Target, a MaoC-like domain-containing protein from Chloroflexota: MIHIPQIGDSLPEYFMEVTPESVYRYAEASGDYNPLHINEEFASSSQYGRTIAHGMLILGHLSDMLTTAFNENWINNGRLKIRFRSPVFIPNKVQTYGTVTKVAKNTGSILITCAVGCRDENNAEVLKGDAYITFG

Starting nanobody: QVKLQQSGGGLVQPGGSLRLSCAASESISNIYLMGWYRQAPGNQRELVATIFDSGIINYADSVKGRFTISRDNAKNTVYLQMNNLEPGDTAVYYCNLILFPTPNEAVLYWGQGTQVTVSS

A model of the two together, with the target as the first chain:
């Protein structure tokens, strides 16, 4: 019997180390070599003062948590909508979180809404949003 | 809300070809990434190919030289041309789309999946 999520259920907590190496690998994979992410001298003159991780690297981490929590139900018509709240300075450790906030049952399907987000090692909210997962 | 509609799967013999399509339900600006993943029974999801707004394309080693990802921005559609198919390519294929509606917002969508079966 497949477990149907209920309001209040917590999603897995996942941790990702954000290092200069992991950020550079993302730059190679994406082609996003914006010096804000990889060049310390350039970043020191920026509004941030230090290098920051690509927002997409952090979003990908959150999406991986949703895949673990919901598997094929997440990757079949799943949707995630977030806002970036603060930069992730490098190096860092980012933690995911999530809670089921809505369960809407219709004939033949169940729509799950989760409040989700990420925090850095200083407990700053990096991103926050909602995920939508359909069972059935 | 944007929906991703997938098509083009089916049953094919080894050595055959298929072309998968994934169309967004409406015109979308600010697309950052479109991609294809697959999941075979009993296996974890595997990245197949991605195409970024920068033009950079990445392929999984298992499909290099056989699969080609492309997109048609006018139709908001990404394609996966799969040639010289092998039984190991049997899986459900999922497309995804990531976009930035504003600099501080991101949205990720998954398609519904399409079955590809390679058998003699």
């Amino acid at each position: 019997m497949i477990h149907i999520p209920q309001i209040g259920d917590s999603l897995p907590e996942y941790f990702m180390e954000v290092t200069p190496e992991s950020v550079y690998r993302y730059a190679e994979a994406s082609g996003d070599y914006n010096p804000l992410h990889i060049n310390e001298e350039f970043a020191s003159s920026s509004q941030y003062g230090r290098t920051i991780a690509h927002g997409m690297l952090i979003l990908g981490h959150l999406s991986d948590m949703l895949t673990t929590a919901f598997n094929e139900n997440w990757i079949n018509n799943g949707r995630l909508k977030i806002r970036f709240r603060s930069p992730v300075f490098i190096p860092n450790k980012v933690q995911t979180y999530g809670t089921v906030t809505k369960v809407a049952k219709n004939t033949g399907s169940i729509l799950i809404t989760c409040a989700v987000g990420c925090r850095d090692e200083n407990n700053a909210e990096v991103l926050k949003g909602d995920a939508y997962i359909t069972f059935g | 809300q944007v929906k991703l509609q997938q098509s083009g799967g089916g049953l094919v013999q080894p050595g055959g070809s298929l072309r998968l399509s994934c169309a967004a339900s409406e015109s979308i600006s600010n697309i950052y990434l479109m991609g294809w993943y697959r999941q075979a029974p009993g296996n974890q999801r595997e990245l197949v190919a991605t195409i970024f707004d920068s033009g950079i394309i990445n392929y999984a080693d298992s499909v290099k030289g056989r699969f080609t990802i492309s997109r048609d921005n006018a139709k908001n559609t990404v394609y996966l041309q799969m040639n010289n198919l092998e039984p190991g390519d049997t899986a459900v294929y999922y497309c995804n789309l990531i976009l930035f509606p504003t600099p501080n917002e991101a949205v990720l969508y998954w398609g519904q999946g399409t079955q590809v079966t390679v058998s003699s």

Numbering is sequential along each chain. The binder's CDR3 and the framework after it form backbone hydrogen bonds along target Asn77 to Phe84, mostly a strand. CDR1 and CDR3 meet target Met56, while CDR2 covers the target helix ending at Ser30. All structures and binding effects here are computed, not measured. The reference is the best design so far, initially the starting nanobody.

Step 1. Swapped into the reference, Y32L and F52W severely impair predicted binding. Binder Tyr32 hydrogen-bonds to target Tyr26 and touches Met56, while binder Phe52 rests on target Ala29 and Ser30. The variant has no reliable placement. Losing the hydroxyl or enlarging the ring could be responsible.

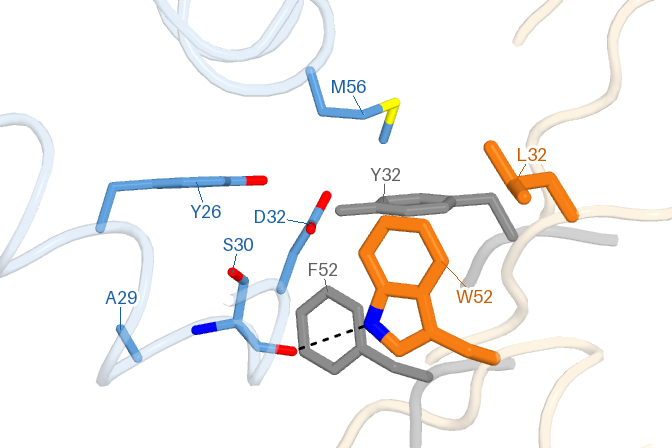
Y32L and F52W, old side chains gray and new orange, with target Tyr26, Ala29, Ser30 and Met56 in blue. Throughout, dashed lines are the polar contacts of just the one model drawn; some don't hold up in repeat predictions, and the text doesn't count them.

Step 2. Swapping in I98K is predicted to make a much stronger binder, and it becomes the reference. Lysine lies against target Met56 as isoleucine does, and binder Ser54 gains contact with target Gly31. No salt bridge appears, and the contacts do not explain so large a gain.

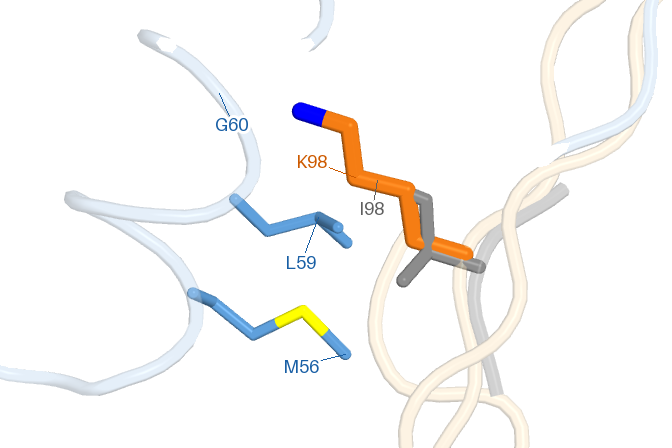
I98K beside target Met56, Leu59 and Gly60.

Step 3. F52W with A106S leaves the modelled hold far looser, with no dependable pose. In the reference, binder Ala106 pairs its backbone with target Ile82 and nestles against Ile82 and Phe84. A hydroxyl may suit that nonpolar spot poorly, though the recurring F52W is also suspect.

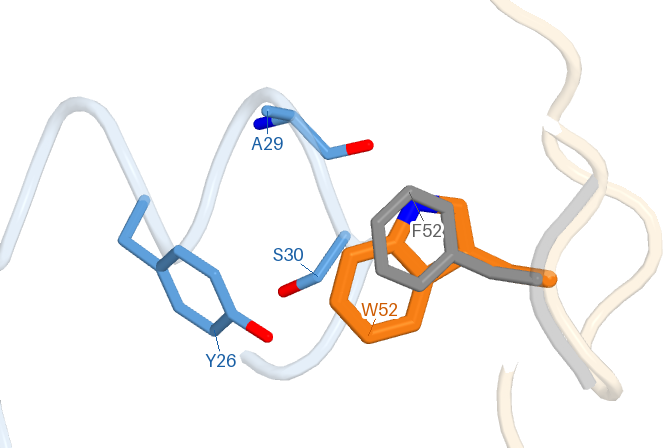
F52W laid onto the reference pose, near target Tyr26, Ala29 and Ser30.

Step 4. Given S54A, the model expects diminished binding. Binder Ser54 hydrogen-bonds to the backbone of target Ser30 and touches Gly31, whereas alanine only grazes them. The missing hydroxyl probably costs more than binder Tyr32 recovers through new packing on target Tyr26.

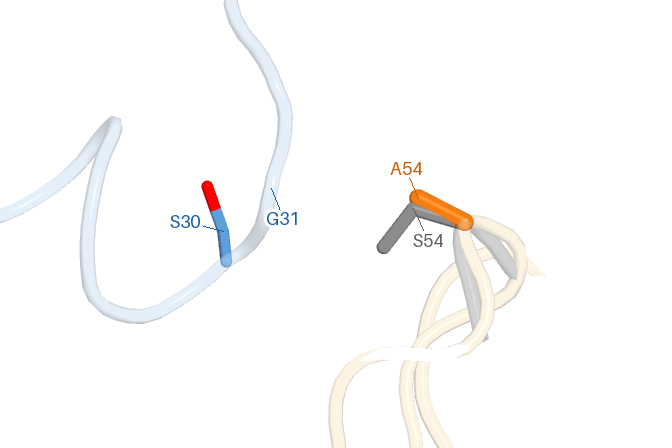
S54A beside target Ser30 and Gly31.

Step 5. Introduced together, S54D, N104W and L108F sharply impair computed binding and leave the pose uncertain. In the reference, binder Asn104 and Leu108 pair backbones with target Phe84 and Leu80 respectively, and the leucine touches target Trp74. Bulky rings might disturb that pairing, or aspartate might fail to replace serine as a hydrogen-bond donor.

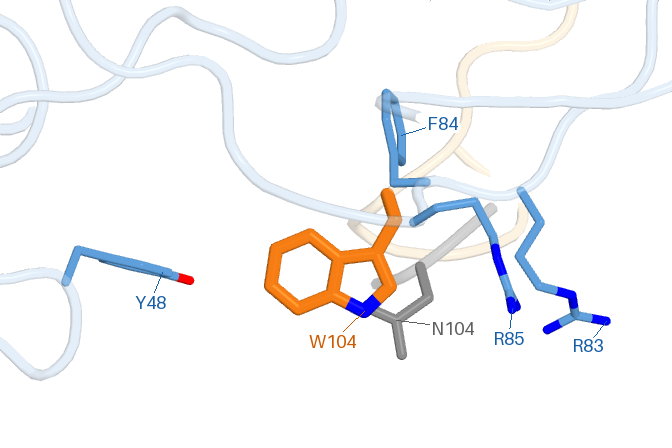
N104W laid onto the reference pose, near target Tyr48, Arg83, Phe84 and Arg85.

Step 6. Swapping in F52S and A106E is expected to give a much weaker binder. No trustworthy pose emerges. Serine removes the ring covering target Ala29 and Ser30, and glutamate would bring a charge up against target Ile82 and Phe84. Either could be costly.

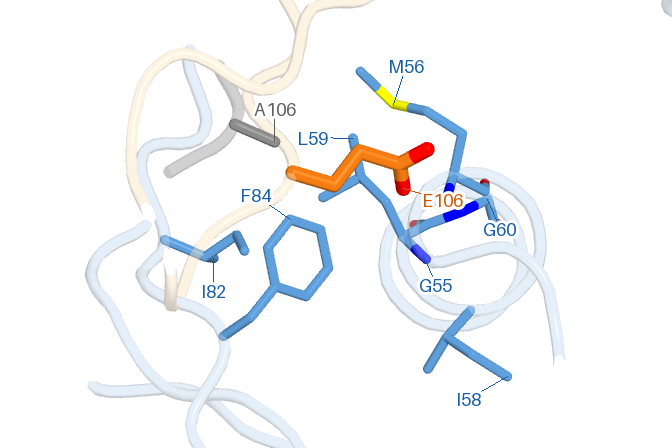
A106E laid onto the reference pose, among target Met56, Leu59, Ile82 and Phe84.

Step 7. I56N leaves the predicted hold about as it was. Asparagine keeps isoleucine's contact with target Ser30 and adds a hydrogen bond to the backbone of target Glu28, while binder Asn58 settles against target Ala29. The new bond may only repay the cost of taking an amide out of water. The reference stays.

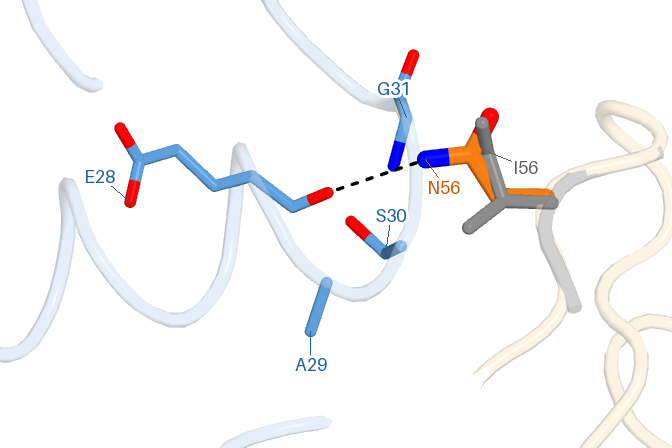
I56N beside target Glu28, Ala29 and Ser30.

Step 8. Given F52L, S54T and E105Q, the model expects greatly diminished binding and cannot place the binder reliably. Glutamine cannot keep the salt bridge from binder Glu105 to target Arg83, and leucine lacks the flat face of binder Phe52, although threonine retains a hydroxyl. Every variant replacing Phe52 fares badly, but none changes it alone.

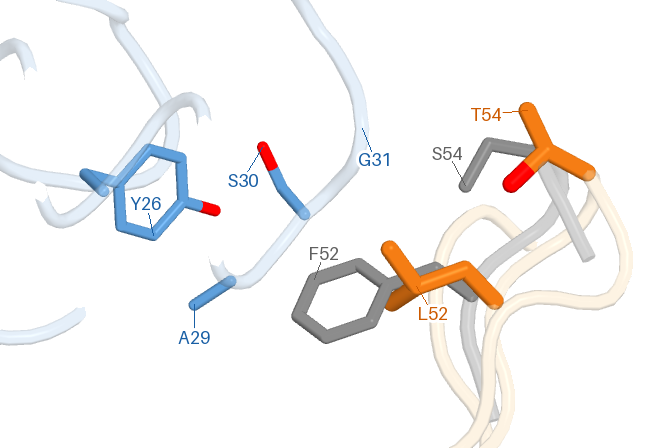
F52L and S54T laid onto the reference pose, near target Tyr26, Ala29, Ser30 and Gly31.

Step 9. Swapped into the reference, I56N and F100Q boost predicted binding, and both carry forward. Binder Asn56 again bonds to the backbone of target Glu28. Binder Phe100 touches target Met56 and Phe84, while glutamine keeps only Met56. Since I56N alone is neutral, F100Q or the combination seems responsible, though the contacts do not show why.

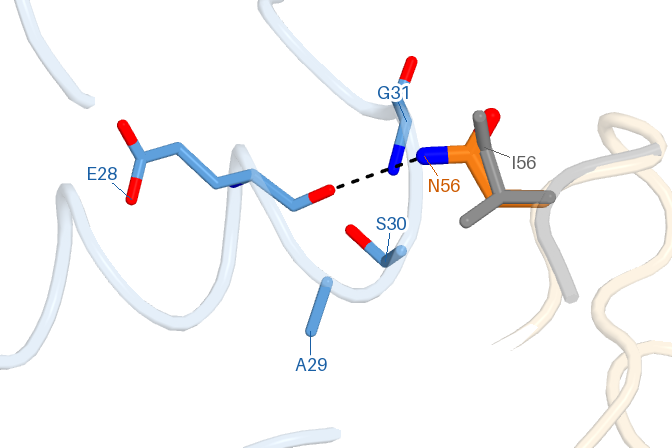
I56N with target Glu28, Ala29, Ser30 and Gly31.

Step 10. Swapping in L33S gives an about equally good binder in the model and is not kept. Neither side chain steadily touches the target. Binder Asn58 loses its hydrogen bond and packing with target Ala29, which suggests that these contribute little.

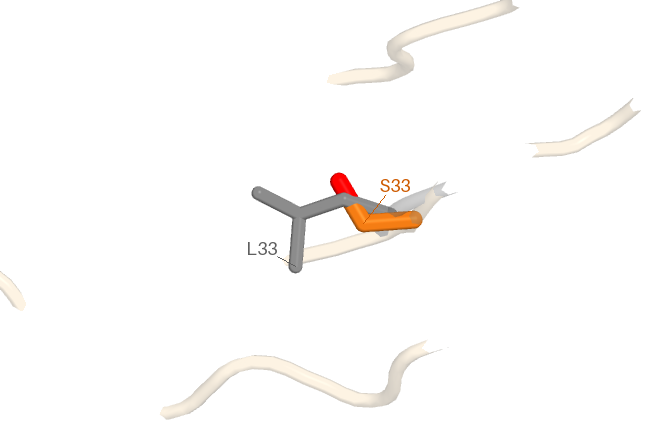
L33S, with no target residue close enough to draw.

Step 11. D53N, K98V and L99A leave the computed hold tighter, and all join the reference. Valine keeps lysine's contact with target Met56, binder residue 99 still only brushes that methionine, and binder residue 53 has no steady partner before or after. Binder Asn58 loses its packing on target Ala29. The mutations remove charges and trim bulk, but the contacts leave the gain unexplained.

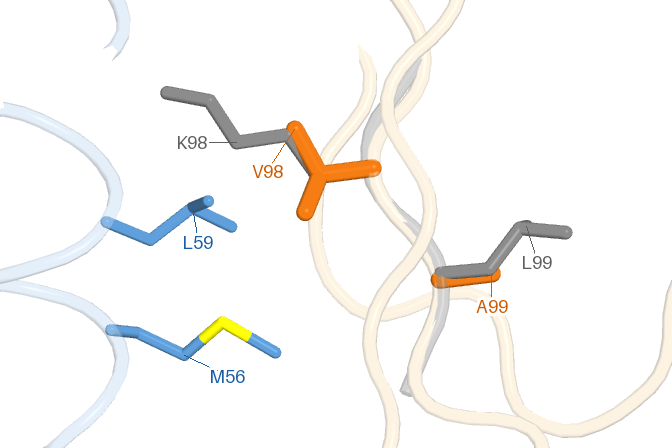
K98V and L99A beside target Met56 and Leu59.

Step 12. Given N58F, E105L and Y109R, the model expects much diminished binding. Phenylalanine loses the hydrogen bond to the backbone of target Ala29. Leucine lies against target Lys81 and Arg83 but gives up the salt bridge. Arginine touches target Arg79 as tyrosine does, now bringing like charges together. Making the binder more positive along this basic strand plausibly hurts.

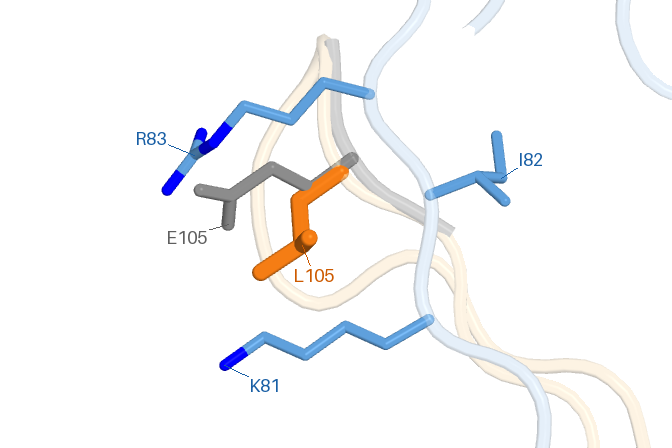
E105L beside target Lys81, Ile82 and Arg83.

Step 13. Placed in the reference, S54R does not appreciably alter predicted binding and is not retained. Arginine gives up serine's bond to target Ser30, stays against Gly31 and forms a salt bridge with target Asp32. One polar interaction seems to stand in for another, an option alanine lacks.

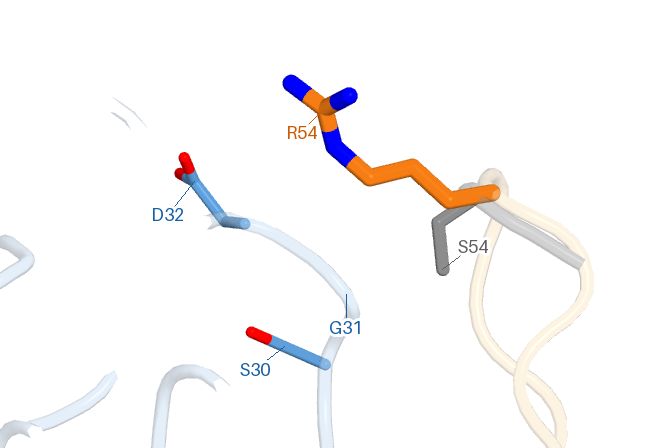
S54R beside target Ser30, Gly31 and Asp32.

Step 14. Swapping in S54T, P103S and E105D yields a predicted binder of similar strength, so the reference stands. Threonine preserves serine's contacts with target Ser30 and Gly31, and binder residue 103 only skims target Phe84 either way. Aspartate loses glutamate's packing on target Arg83 but keeps the salt bridge, suggesting that charge matters more than length here.

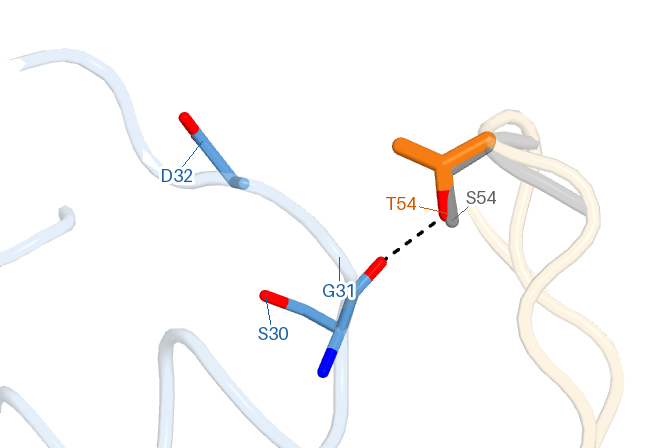
S54T beside target Ser30, Gly31 and Asp32.

Step 15. L108E and Y109D leave the modelled hold essentially as it was, and neither is kept. Glutamate trades leucine's contact with target Trp74 for a hydrogen bond to target Ser63, retaining the backbone bond to Leu80. Aspartate stays against target Arg79 and adds a salt bridge. These polar gains may offset the lost nonpolar packing.

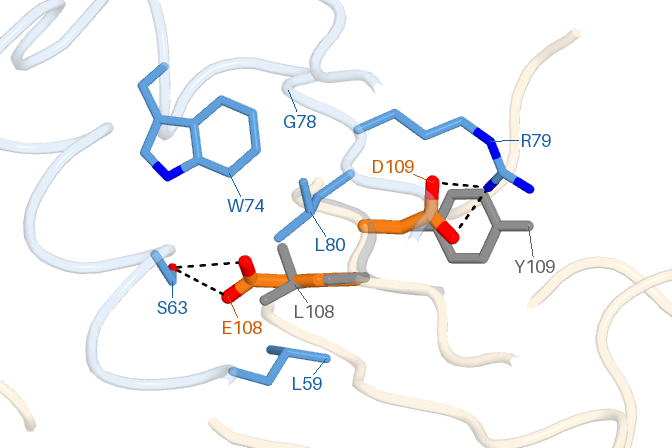
L108E and Y109D among target Ser63, Trp74, Arg79 and Leu80.

Step 16. Given S54Y, the model expects roughly unaltered binding, and serine stays. Tyrosine lies across target Ser30, Gly31 and Asp32, hydrogen-bonding to Asp32 instead of Ser30. The position apparently has room for a large side chain that finds a polar partner.

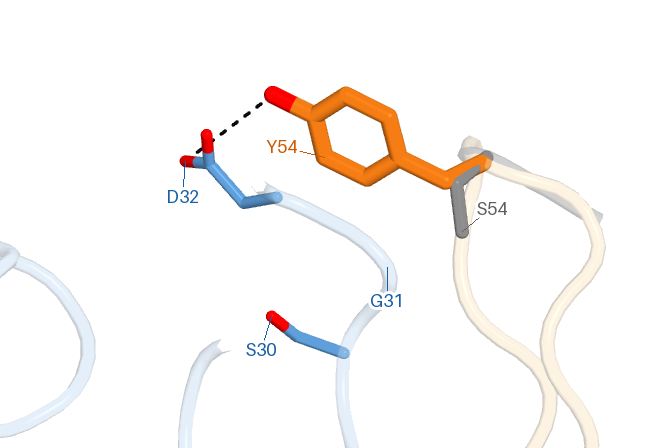
S54Y beside target Ser30, Gly31 and Asp32.

Step 17. Swapped into the reference, N104M makes no clear difference to computed binding and is not adopted. Methionine keeps asparagine's backbone bond with target Phe84 and adds packing against it. The backbone pairing may matter more here than the side chain.

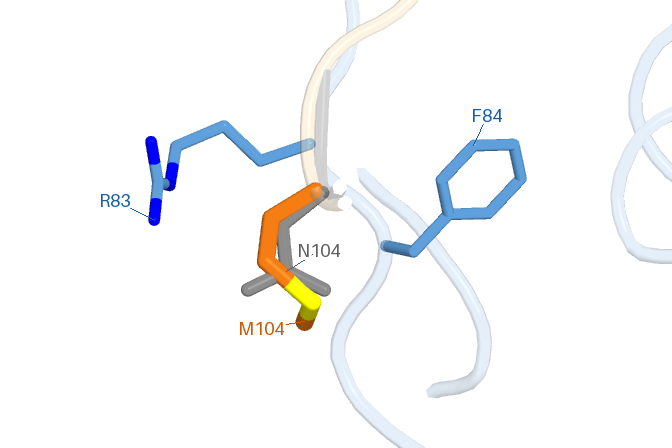
N104M beside target Arg83 and Phe84.

The best design overall comes from step 11 and carries D53N, I56N, I98V, L99A and F100Q relative to the start. It is predicted to bind far better than the starting nanobody, with a confidently modelled interface.

Final sequence: QVKLQQSGGGLVQPGGSLRLSCAASESISNIYLMGWYRQAPGNQRELVATIFNSGNINYADSVKGRFTISRDNAKNTVYLQMNNLEPGDTAVYYCNLVAQPTPNEAVLYWGQGTQVTVSS

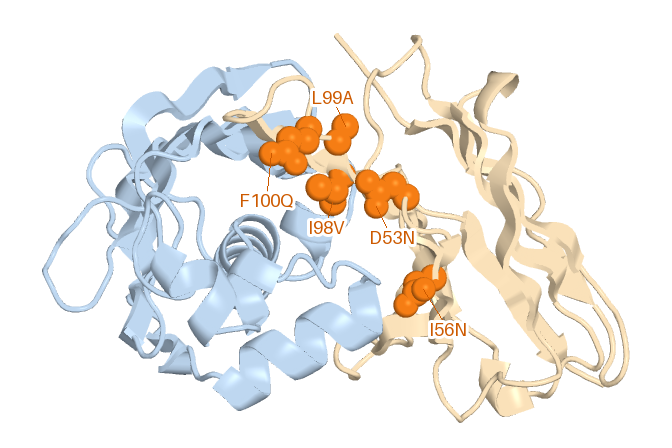
The final complex, target pale blue and binder pale orange, with side chains that differ from the start as orange spheres.

The predictions favor a binder that pairs its backbone with the target strand and adjoining loop through positions 104, 106, 108, 110 and 111. Along that stretch they favor an acidic residue at 105 facing target Arg83, appear to prefer a small nonpolar one at 106, and tolerate tyrosine or aspartate at 109. Binder Gln1, Gln39, Arg45, Tyr94, Val107 and Trp110 also carry the interface, but their side chains are untested.

Near target Met56, the favored combination keeps binder Tyr32 alongside Val98, Ala99 and Gln100, and lysine also serves well at 98. Over the target helix, the predictions favor binder Phe52, accept isoleucine or asparagine at 56, and prefer a side chain at 54 that makes a polar contact with target Ser30 or Asp32.

Alanine at binder position 54 is the one mutation predicted to hurt on its own. Replacing Tyr32 or Phe52, enlarging Ala106, removing the charge at 105, adding a positive charge at 109, and combining S54D, N104W and L108F also look worth avoiding, though that evidence comes only from mutations made together.